Fitting a helical minibinder to a DinB family protein

This site on a bacterial DinB family protein poses a problem of mixed chemistry. A proline-rich loop offers nonpolar surface and exposed backbone carbonyls, while the neighbouring helices scatter charged and polar groups among their hydrophobic ones. A binder has to cover the greasy parts without stranding the polar ones.

Target sequence: MALRDALLPEFDHEMANTRKTLERVPDDKLDWKPHAKSMAMGGLAAHLSNLPTWANHTIDKDSLDLAPEGEPLPPMPPVKSRTELLELFDSNVARARAAIAAASDEELFKPWTLQNNGKQILTLPKIAVLRGFVMNHNIHHRAQLGVYLRLNDIPVPAIYGPSADESAF

Starting binder: MSYVDYLIKRLEATDDEDEIREILAEAEARFGDRHAELISALRFIYRLVKGKARKIILELLEELYSR

A model of the two together, with the target as the first chain:
């Protein structure tokens, strides 16, 4: 059994759960923050929408530099709406899924290196990067977004079990 | 092959500034008003390409960020 045969069903399940959570983001709360040091709701949601692209960065190449030649990208600008968040998410998920579906075990066991302006930050097998930076990172930030929704009196979807708003038995 | 993968292939095949600008103009037209998708695609491509393509993508991103 190839690693992708186990990864794809989990990826599909987790991205469906993340989509349910993104569907709850209100257009009029995108700039809301729980704390001055926290991401705004729109920024957190955009971050979730972009996380799947790390699967492509991981599978397509053996390294990534966050600031090539010392030139980091400016922050992602705020998205304007939930519709835009979902379009971005769906596009990124489809592309990530295709990369995972095509990845051999040999590819997934290769080392992958993250750099910042030429400095090595870490080197891990690609499967570990997919596990940590894509799958676990998505779950982590999705849980954060759920708390943001609750703090704004927005229904929280059932994920792995009921919430107070869905299947409250 | 995704459209983003197609763009990467096109951009990796050239170091001609005029051709790079034409490829990016085609991409901008293709995405239309889907600005977040265009920006996300360009940010992804920026980290993969080198030389003139990377510089021109950064210019376009800075312009898009200011809209």
């Amino acid at each position: 059994m190839a690693l992708r045969d186990a990864l794809l069903p989990e990826f599909d399940h987790e991205m469906a759960n993340t989509r349910k959570t993104l569907e709850r983001v209100p257009d009029d709360k995108l700039d809301w923050k729980p704390h001055a040091k926290s991401m705004a709701m729109g920024g957190l949601a955009a971050h979730l929408s972009n996380l799947p692209t790390w699967a492509n960065h991981t599978i397509d190449k053996d390294s990534l530099d966050l600031a090539p030649e010392g030139e980091p990208l400016p922050p992602m600008p705020p998205v304007k709406s939930r519709t835009e968040l979902l379009e971005l998410f769906d596009s990124n998920v489809a592309r990530a899924r295709a990369a995972i579906a095509a990845a051999s075990d040999e590819e997934l066991f290769k080392p992958w290196t993250l750099q910042n302006n030429g400095k090595q930050i870490l080197t891990l097998p690609k499967i570990a990067v997919l596990r940590g930076f894509v799958m676990n990172h998505n779950i982590h930030h999705r849980a954060q977004l759920g708390v943001y929704l609750r703090l704004n009196d927005i229904p929280v979807p059932a994920i792995y079990g009921p919430s107070a708003d869905e299947s409250a038995f | 092959m995704s459209y983003v993968d197609y763009l990467i292939k096109r951009l990796e095949a050239t170091d001609d500034e005029d051709e790079i600008r034409e490829i990016l103009a085609e991409a901008e037209a293709r995405f239309g008003d889907r600005h977040a998708e265009l920006i996300s695609a360009l940010r992804f491509i920026y980290r993969l390409v080198k030389g003139k393509a990377r510089k021109i993508i950064l210019e376009l991103l800075e312009e898009l960020y200011s809209r």

The 67-residue binder began with its third helix across the site, flanked by its first and fourth. All structures and effects on binding here came from prediction, so they are informed guesses rather than measurements.

The first mutant was R47Y, in the binder's third helix, where the arginine lay against target H57 and L64. The predicted call was a large gain in binding, and this became the working design. The tyrosine kept those neighbours and also reached target L66, P68 and L73, while binder Y65 gained a hydrogen bond to the target's P75 backbone. A broad ring probably suited this leucine- and proline-lined patch better than a flexible, charged chain.

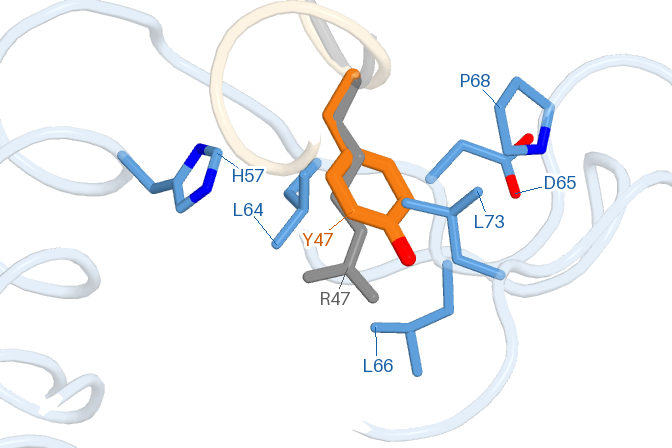
R47Y beside target H57, L64, L66, P68 and L73, with the old side chain in gray, the new one in orange and target residues in blue. Here and below, any dashes link polar atoms that lie close in one sampled model; the text follows the consensus of the predictions, so the two can differ.

Next came D5G, E12Q and H35F. Binder D5 formed a salt bridge with target R95, though near the like charge of D60; E12 and H35 only grazed target K61 and E84. The mutant was predicted to perform far worse than the working design. G5 and Q12 held no stable contacts, F35 remained marginal, and binder S2 and V4 also let go of R95. Losing the salt bridge while putting glycine in a helix may have loosened this end of the binder.

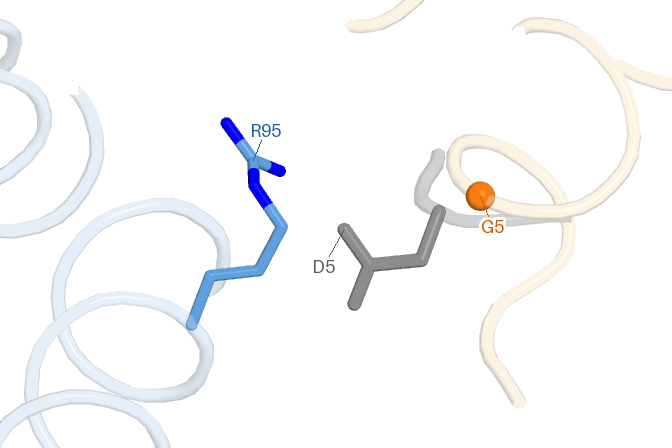
D5G and target R95.

E37L removed a binder glutamate that hydrogen-bonded to target S91 and touched L88 and the similarly charged E87. Predicted binding was steady, and the edit was not kept. The leucine touched only L88, so relief from repulsion perhaps balanced the lost hydrogen bond.

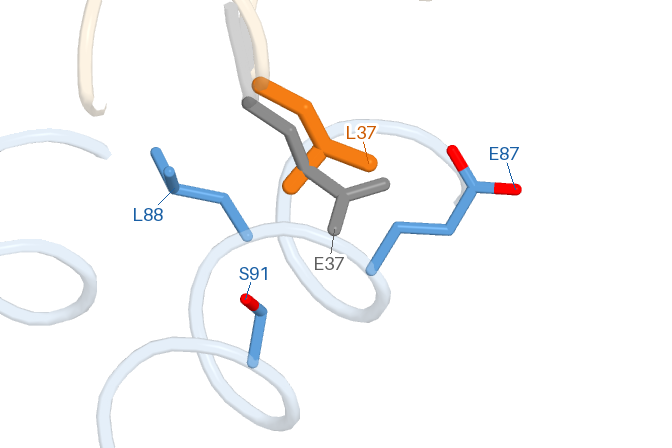
E37L with target E87, L88 and S91.

S2Q, R43I, R54I and L58F came together. Binder S2 hydrogen-bonded to target R95, and R43 lay on target L73 and M76 while bonding to the P74 backbone. R54 touched target P68 and paired with E69, and L58 touched E71. These edits were expected to lower affinity sharply. No reliable binding arrangement emerged, leaving no new contacts to inspect. Isoleucine could supply neither arginine's polar interactions, which is one possible explanation.

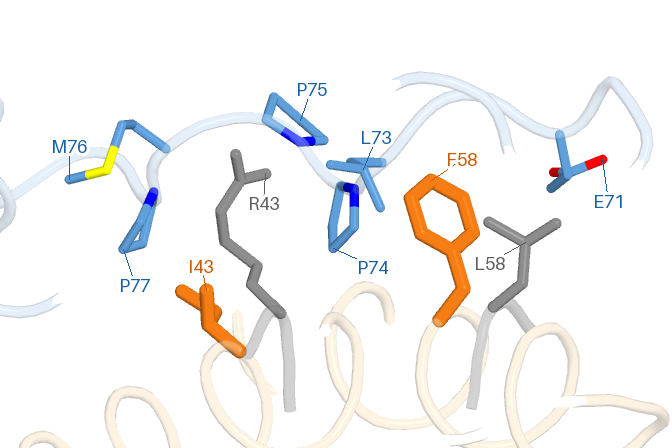
R43I and L58F near target E71, L73, P74 and M76.

S2T, R54Q and Y65R again altered the binder's contacts with target R95 and E69, along with a tyrosine that rested on target P74 and P77 and bonded to the P74 and P75 backbone. The prediction had binding down by a wide margin. T2 left R95, Q54 kept P68 but lost the salt bridge, and R65 retained only the P74 packing and P75 bond. Binder Y46 also lost its bond to target E71. The grip on the loop seemed to have weakened in several places.

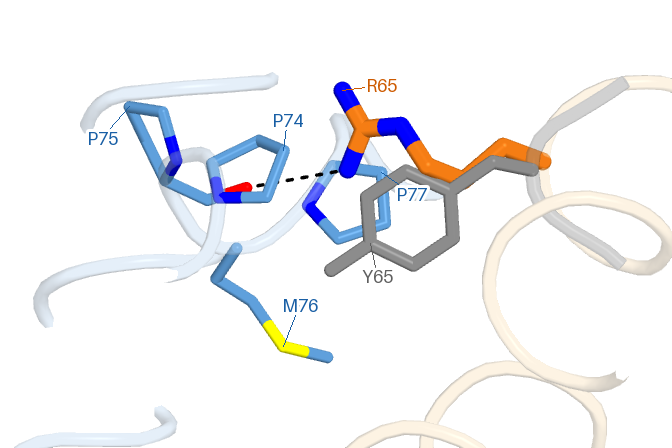
Y65R beside target P74, P75, M76 and P77.

The next mutant combined A36S, S40A and Y46F. Binder A36 met target E84, S40 hydrogen-bonded to N50, and Y46 lay on P68 and L73 while bonding to the E71 backbone. This form fared far worse than the working design in the prediction. S36 bonded to E84, A40 touched L88 and F46 added P72, but the bonds to N50 and E71 vanished, as did binder S2's hold on R95. The added packing apparently could not replace those hydrogen bonds.

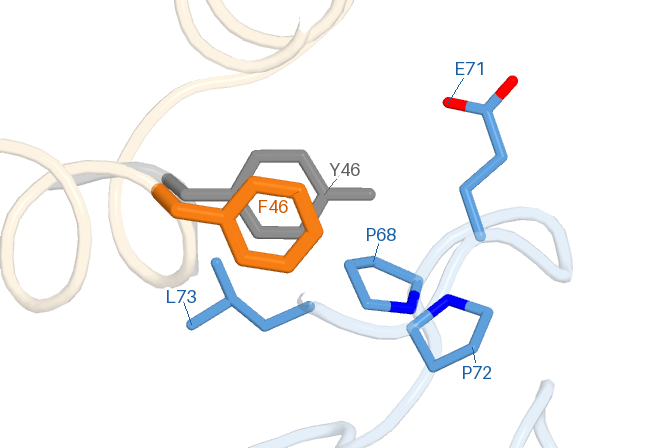
Y46F with target P68, E71, P72 and L73.

S2Q, E37M, R43Q and Y47F changed the binder residues facing target R95, the E87 to S91 stretch, L73 to M76, and the patch around L64, respectively. Predicted binding was lower. F47 kept the tyrosine's packing partners, and M37 lay on E87, L88 and S91. However, Q2 lost R95, and Q43 kept only L73, giving up M76 and the P74 bond. Those losses looked likelier culprits than the missing hydroxyl at 47.

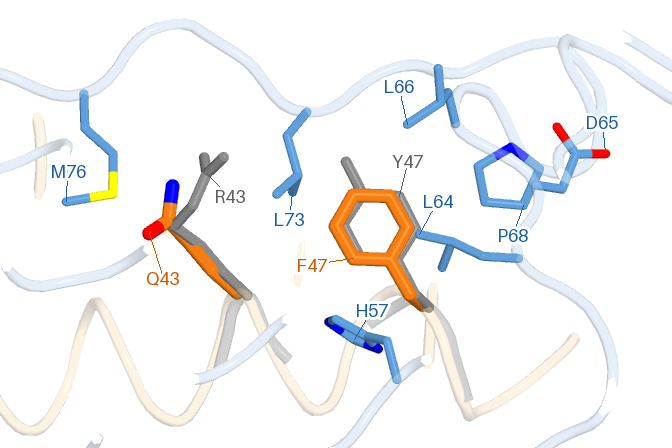
Y47F and R43Q with target H57, L64, L66, P68, L73 and M76.

In the mutant with S2G, I39R, Y46N and L58M, binder S2 had touched target R95, I39 had touched M76 and P77, and Y46 and L58 had met the loop around E71. A large fall in affinity was expected, and the complex could not be modelled with confidence. Putting a charge against methionine and proline while removing the ring at 46 plausibly spoiled the nonpolar fit.

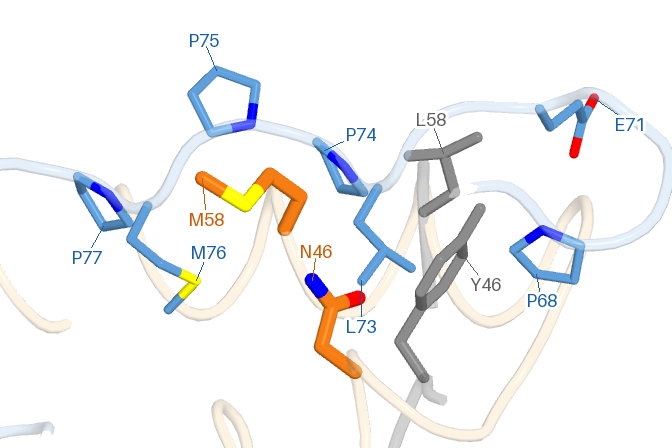
Y46N and L58M near target P68, E71, L73 and P74.

S2D, L48V and I56T altered the binder serine bonded to target R95, a leucine resting on target K61, and an isoleucine with no lasting target contact. The predicted call was that binding went up, and all three edits entered the working design. D2 formed a salt bridge with R95, while binder F44 lost touch with that arginine. V48 only brushed K61, and T56 stayed clear of the target. The new charge pair was an appealing explanation, but this mutant could not separate the edits.

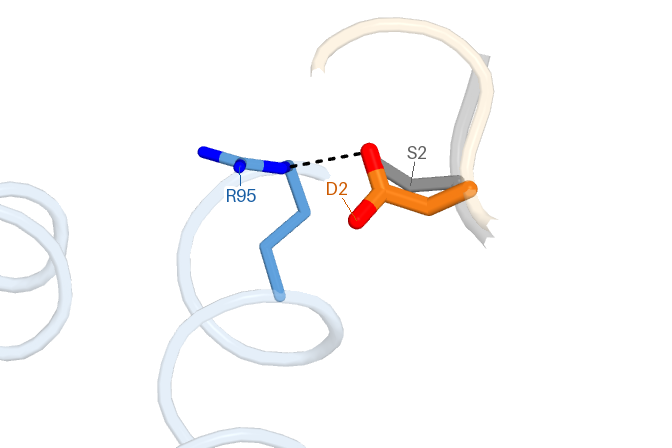
S2D and target R95.

E37R, S40N, Y46L and Y65E followed. Binder E37 and S40 bonded to target S91 and N50, and both tyrosines bonded to and covered the loop. The mutant was modelled as binding less well than the working design. R37 touched E87 without a salt bridge, and N40 found L88 and a hydrogen bond to N92. L46 kept only L73, and E65 hardly reached the prolines. Removing both rings probably cost more than the new contacts returned.

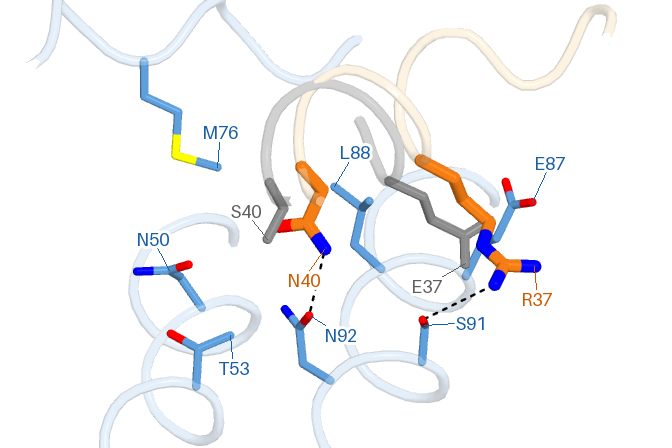
E37R and S40N with target N50, E87, L88, S91 and N92.

R34G, E37Y, S40Y and R54H replaced binder residues that grazed target E87, bonded to S91, bonded to N50 and paired with E69, respectively. Predicted binding was much lower, with no dependable placement on the target. Two tyrosines a helical turn apart may have crowded the interface, although the loss of the E69 partner could also have mattered.

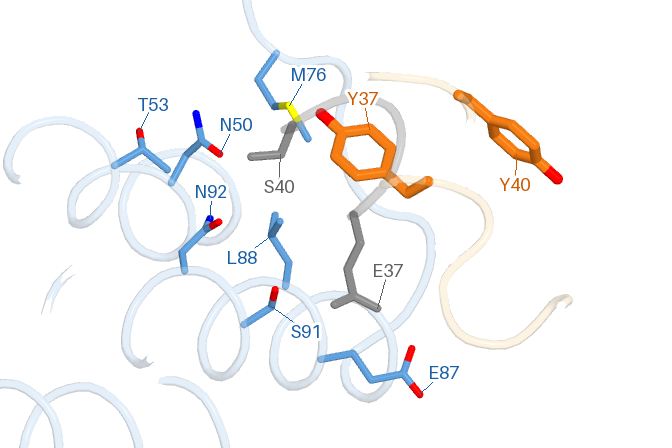
S40Y and E37Y, laid onto the earlier design's pose, near target N50, E87, L88, S91 and N92.

H35G removed a binder histidine that only skimmed target E84. It was expected to leave affinity intact and was not carried forward. Glycine made similarly slight contact, suggesting that this side chain contributed little.

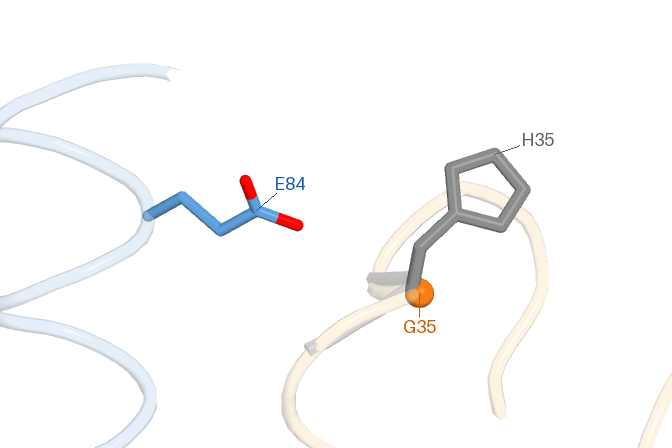
H35G and target E84.

Next were E12D, R34Q, E37I and Y46H. Binder E12 and R34 were marginal neighbours of target K61 and E87, whereas E37 bonded to S91 and Y46 held P68, E71 and L73. The prediction put binding far down. D12 lost contact, Q34 stayed marginal, and I37 touched E87 and L88. H46 exchanged all the tyrosine's partners for P74, binder I39 and R43 shifted along the loop, and S40 lost target N50. The smaller, more polar ring may have let the loop slip.

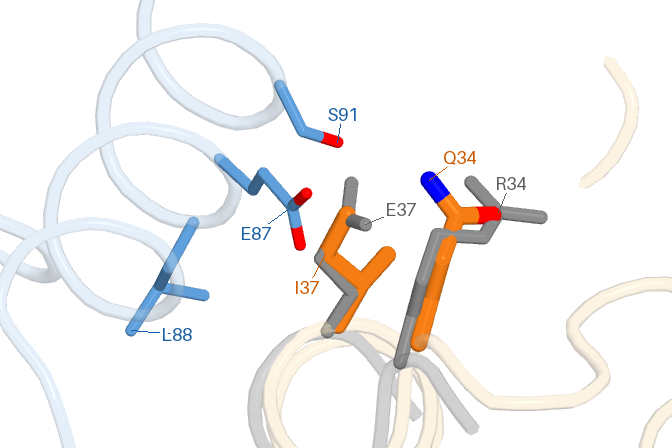
E37I and R34Q with target E87, L88 and S91.

D2S reverted the binder aspartate that paired with target R95. The mutant was predicted to perform on a par with the working design, which kept D2. Serine hydrogen-bonded to R95, and binder F44 regained contact with it. The salt bridge therefore seemed dispensable, pointing to L48V, I56T or both for the earlier gain, which their contacts did not explain.

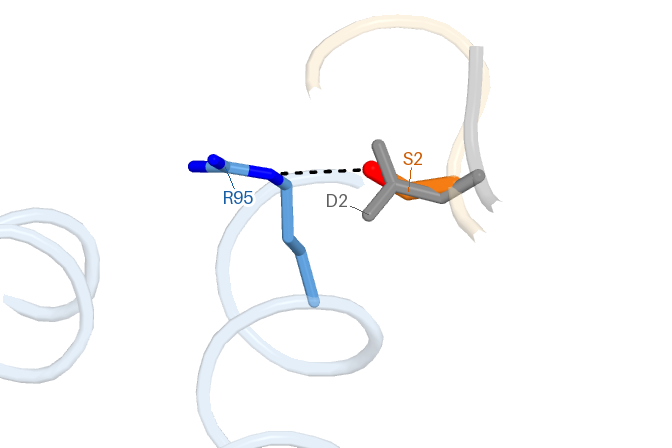
D2S and target R95.

F44W enlarged the binder ring lying against target N56 and H57. Predicted binding was much lower. Tryptophan kept both neighbours and reached R95, but binder D5 lost its salt bridge to R95, and Y47 lost a hydrogen bond to the target's L73 backbone. The bulkier ring probably disturbed the surrounding fit, so touching more of the target did not help.

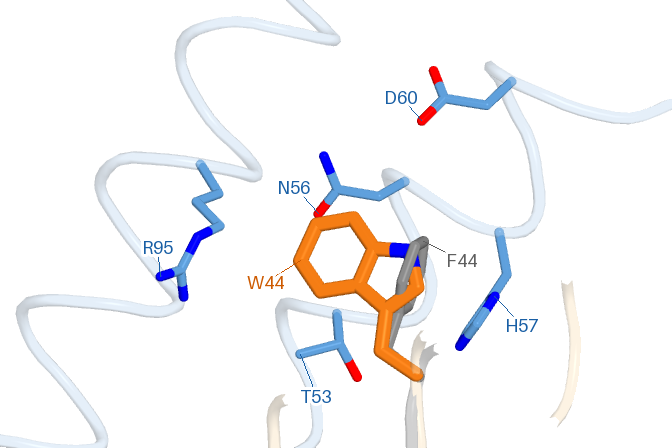
F44W with target T53, N56, H57, D60 and R95.

R34F, Y46E, L58P and L61S changed a binder arginine barely reaching target E87, the tyrosine on P68, E71 and L73, and leucines touching E71 and L73. They were expected to reduce affinity greatly, and no trustworthy complex resulted. Proline could have disrupted the fourth helix, while glutamate and serine would have taken nonpolar cover away from L73.

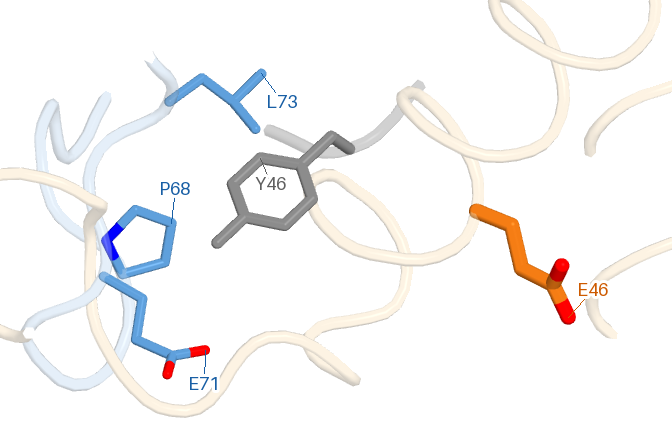
Y46E, laid onto the earlier design's pose, with target P68, E71 and L73.

A36F, E37D and Y65M replaced the binder alanine against target E84 and L88, the glutamate bonded to S91, and the tyrosine on the prolines. The predicted call was a drop in binding. F36 spread across target M76 to V79 as well as E84 and L88, but D37 still faced E87's like charge. M65 kept the proline packing without the backbone bonds, and binder S40 lost target N50. These polar losses may have outweighed the larger nonpolar contact.

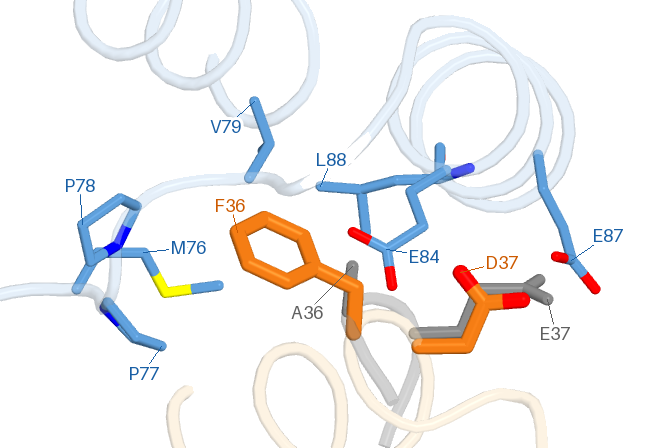
A36F and E37D with target M76, P77, V79, E84, E87 and L88.

A36M, E37L, S40N and L58F altered binder residues that respectively touched target E84 and L88, sat beside E87, bonded to N50 and touched E71. This mutant was predicted to outperform the working design and replaced it. M36 reached M76, and M36, L37 and N40 all met L88. N40 bonded to N92, and F58 lay on L73. Fuller cover of the two target leucines probably helped, but no single edit could claim the gain: E37L alone had been neutral, and S40N and L58F had appeared in mutants predicted to bind less well.

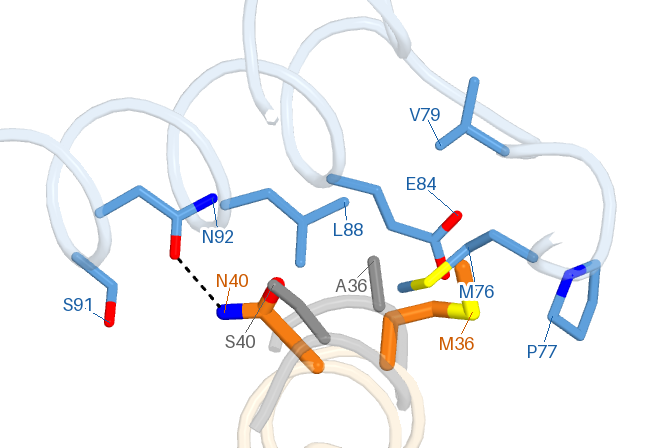
A36M and S40N with target M76, E84, L88, S91 and N92.

That mutant was the best design overall, carrying S2D, A36M, E37L, S40N, R47Y, L48V, I56T and L58F. It had a confidently modelled interface and was predicted to bind far better than the start.

Final binder: MDYVDYLIKRLEATDDEDEIREILAEAEARFGDRHMLLINALRFIYYVVKGKARKTIFELLEELYSR

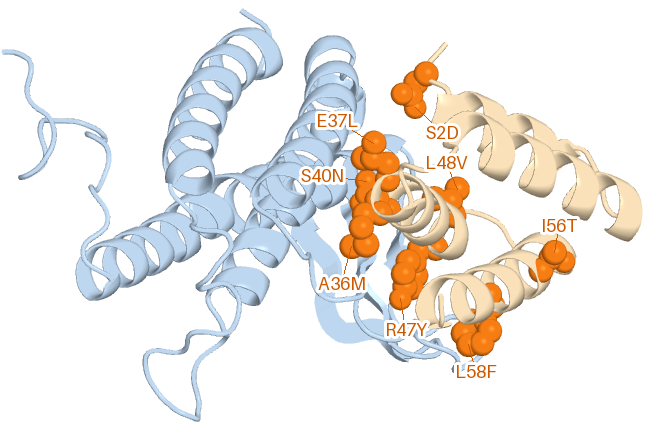
The final complex, with the target in pale blue, the binder in pale orange and side chains differing from the start as orange spheres.

The predictions favored a binder that covered the target's loop with rings and hydrogen-bonded to its backbone. The clearest preference was for tyrosine over arginine at binder position 47, against target L64, L66, P68 and L73. Binder Y46, Y65 and R43 combined packing with backbone bonds, R54 paired with target E69, and I39, F58 and L61 added nonpolar cover. Every mutant replacing R43, Y46, R54 or Y65 was predicted to be weaker, though always with other edits present.

Around target L88, the predictions favored methionine at binder position 36, leucine at 37 and asparagine at 40 as a set. At target R95, they supported keeping binder D5, with either serine or aspartate at position 2. They preferred phenylalanine to tryptophan at 44 and, with less certainty, argued against glycine at 5, proline in the fourth helix, charge at 39, and extra bulk that came at the expense of existing polar contacts.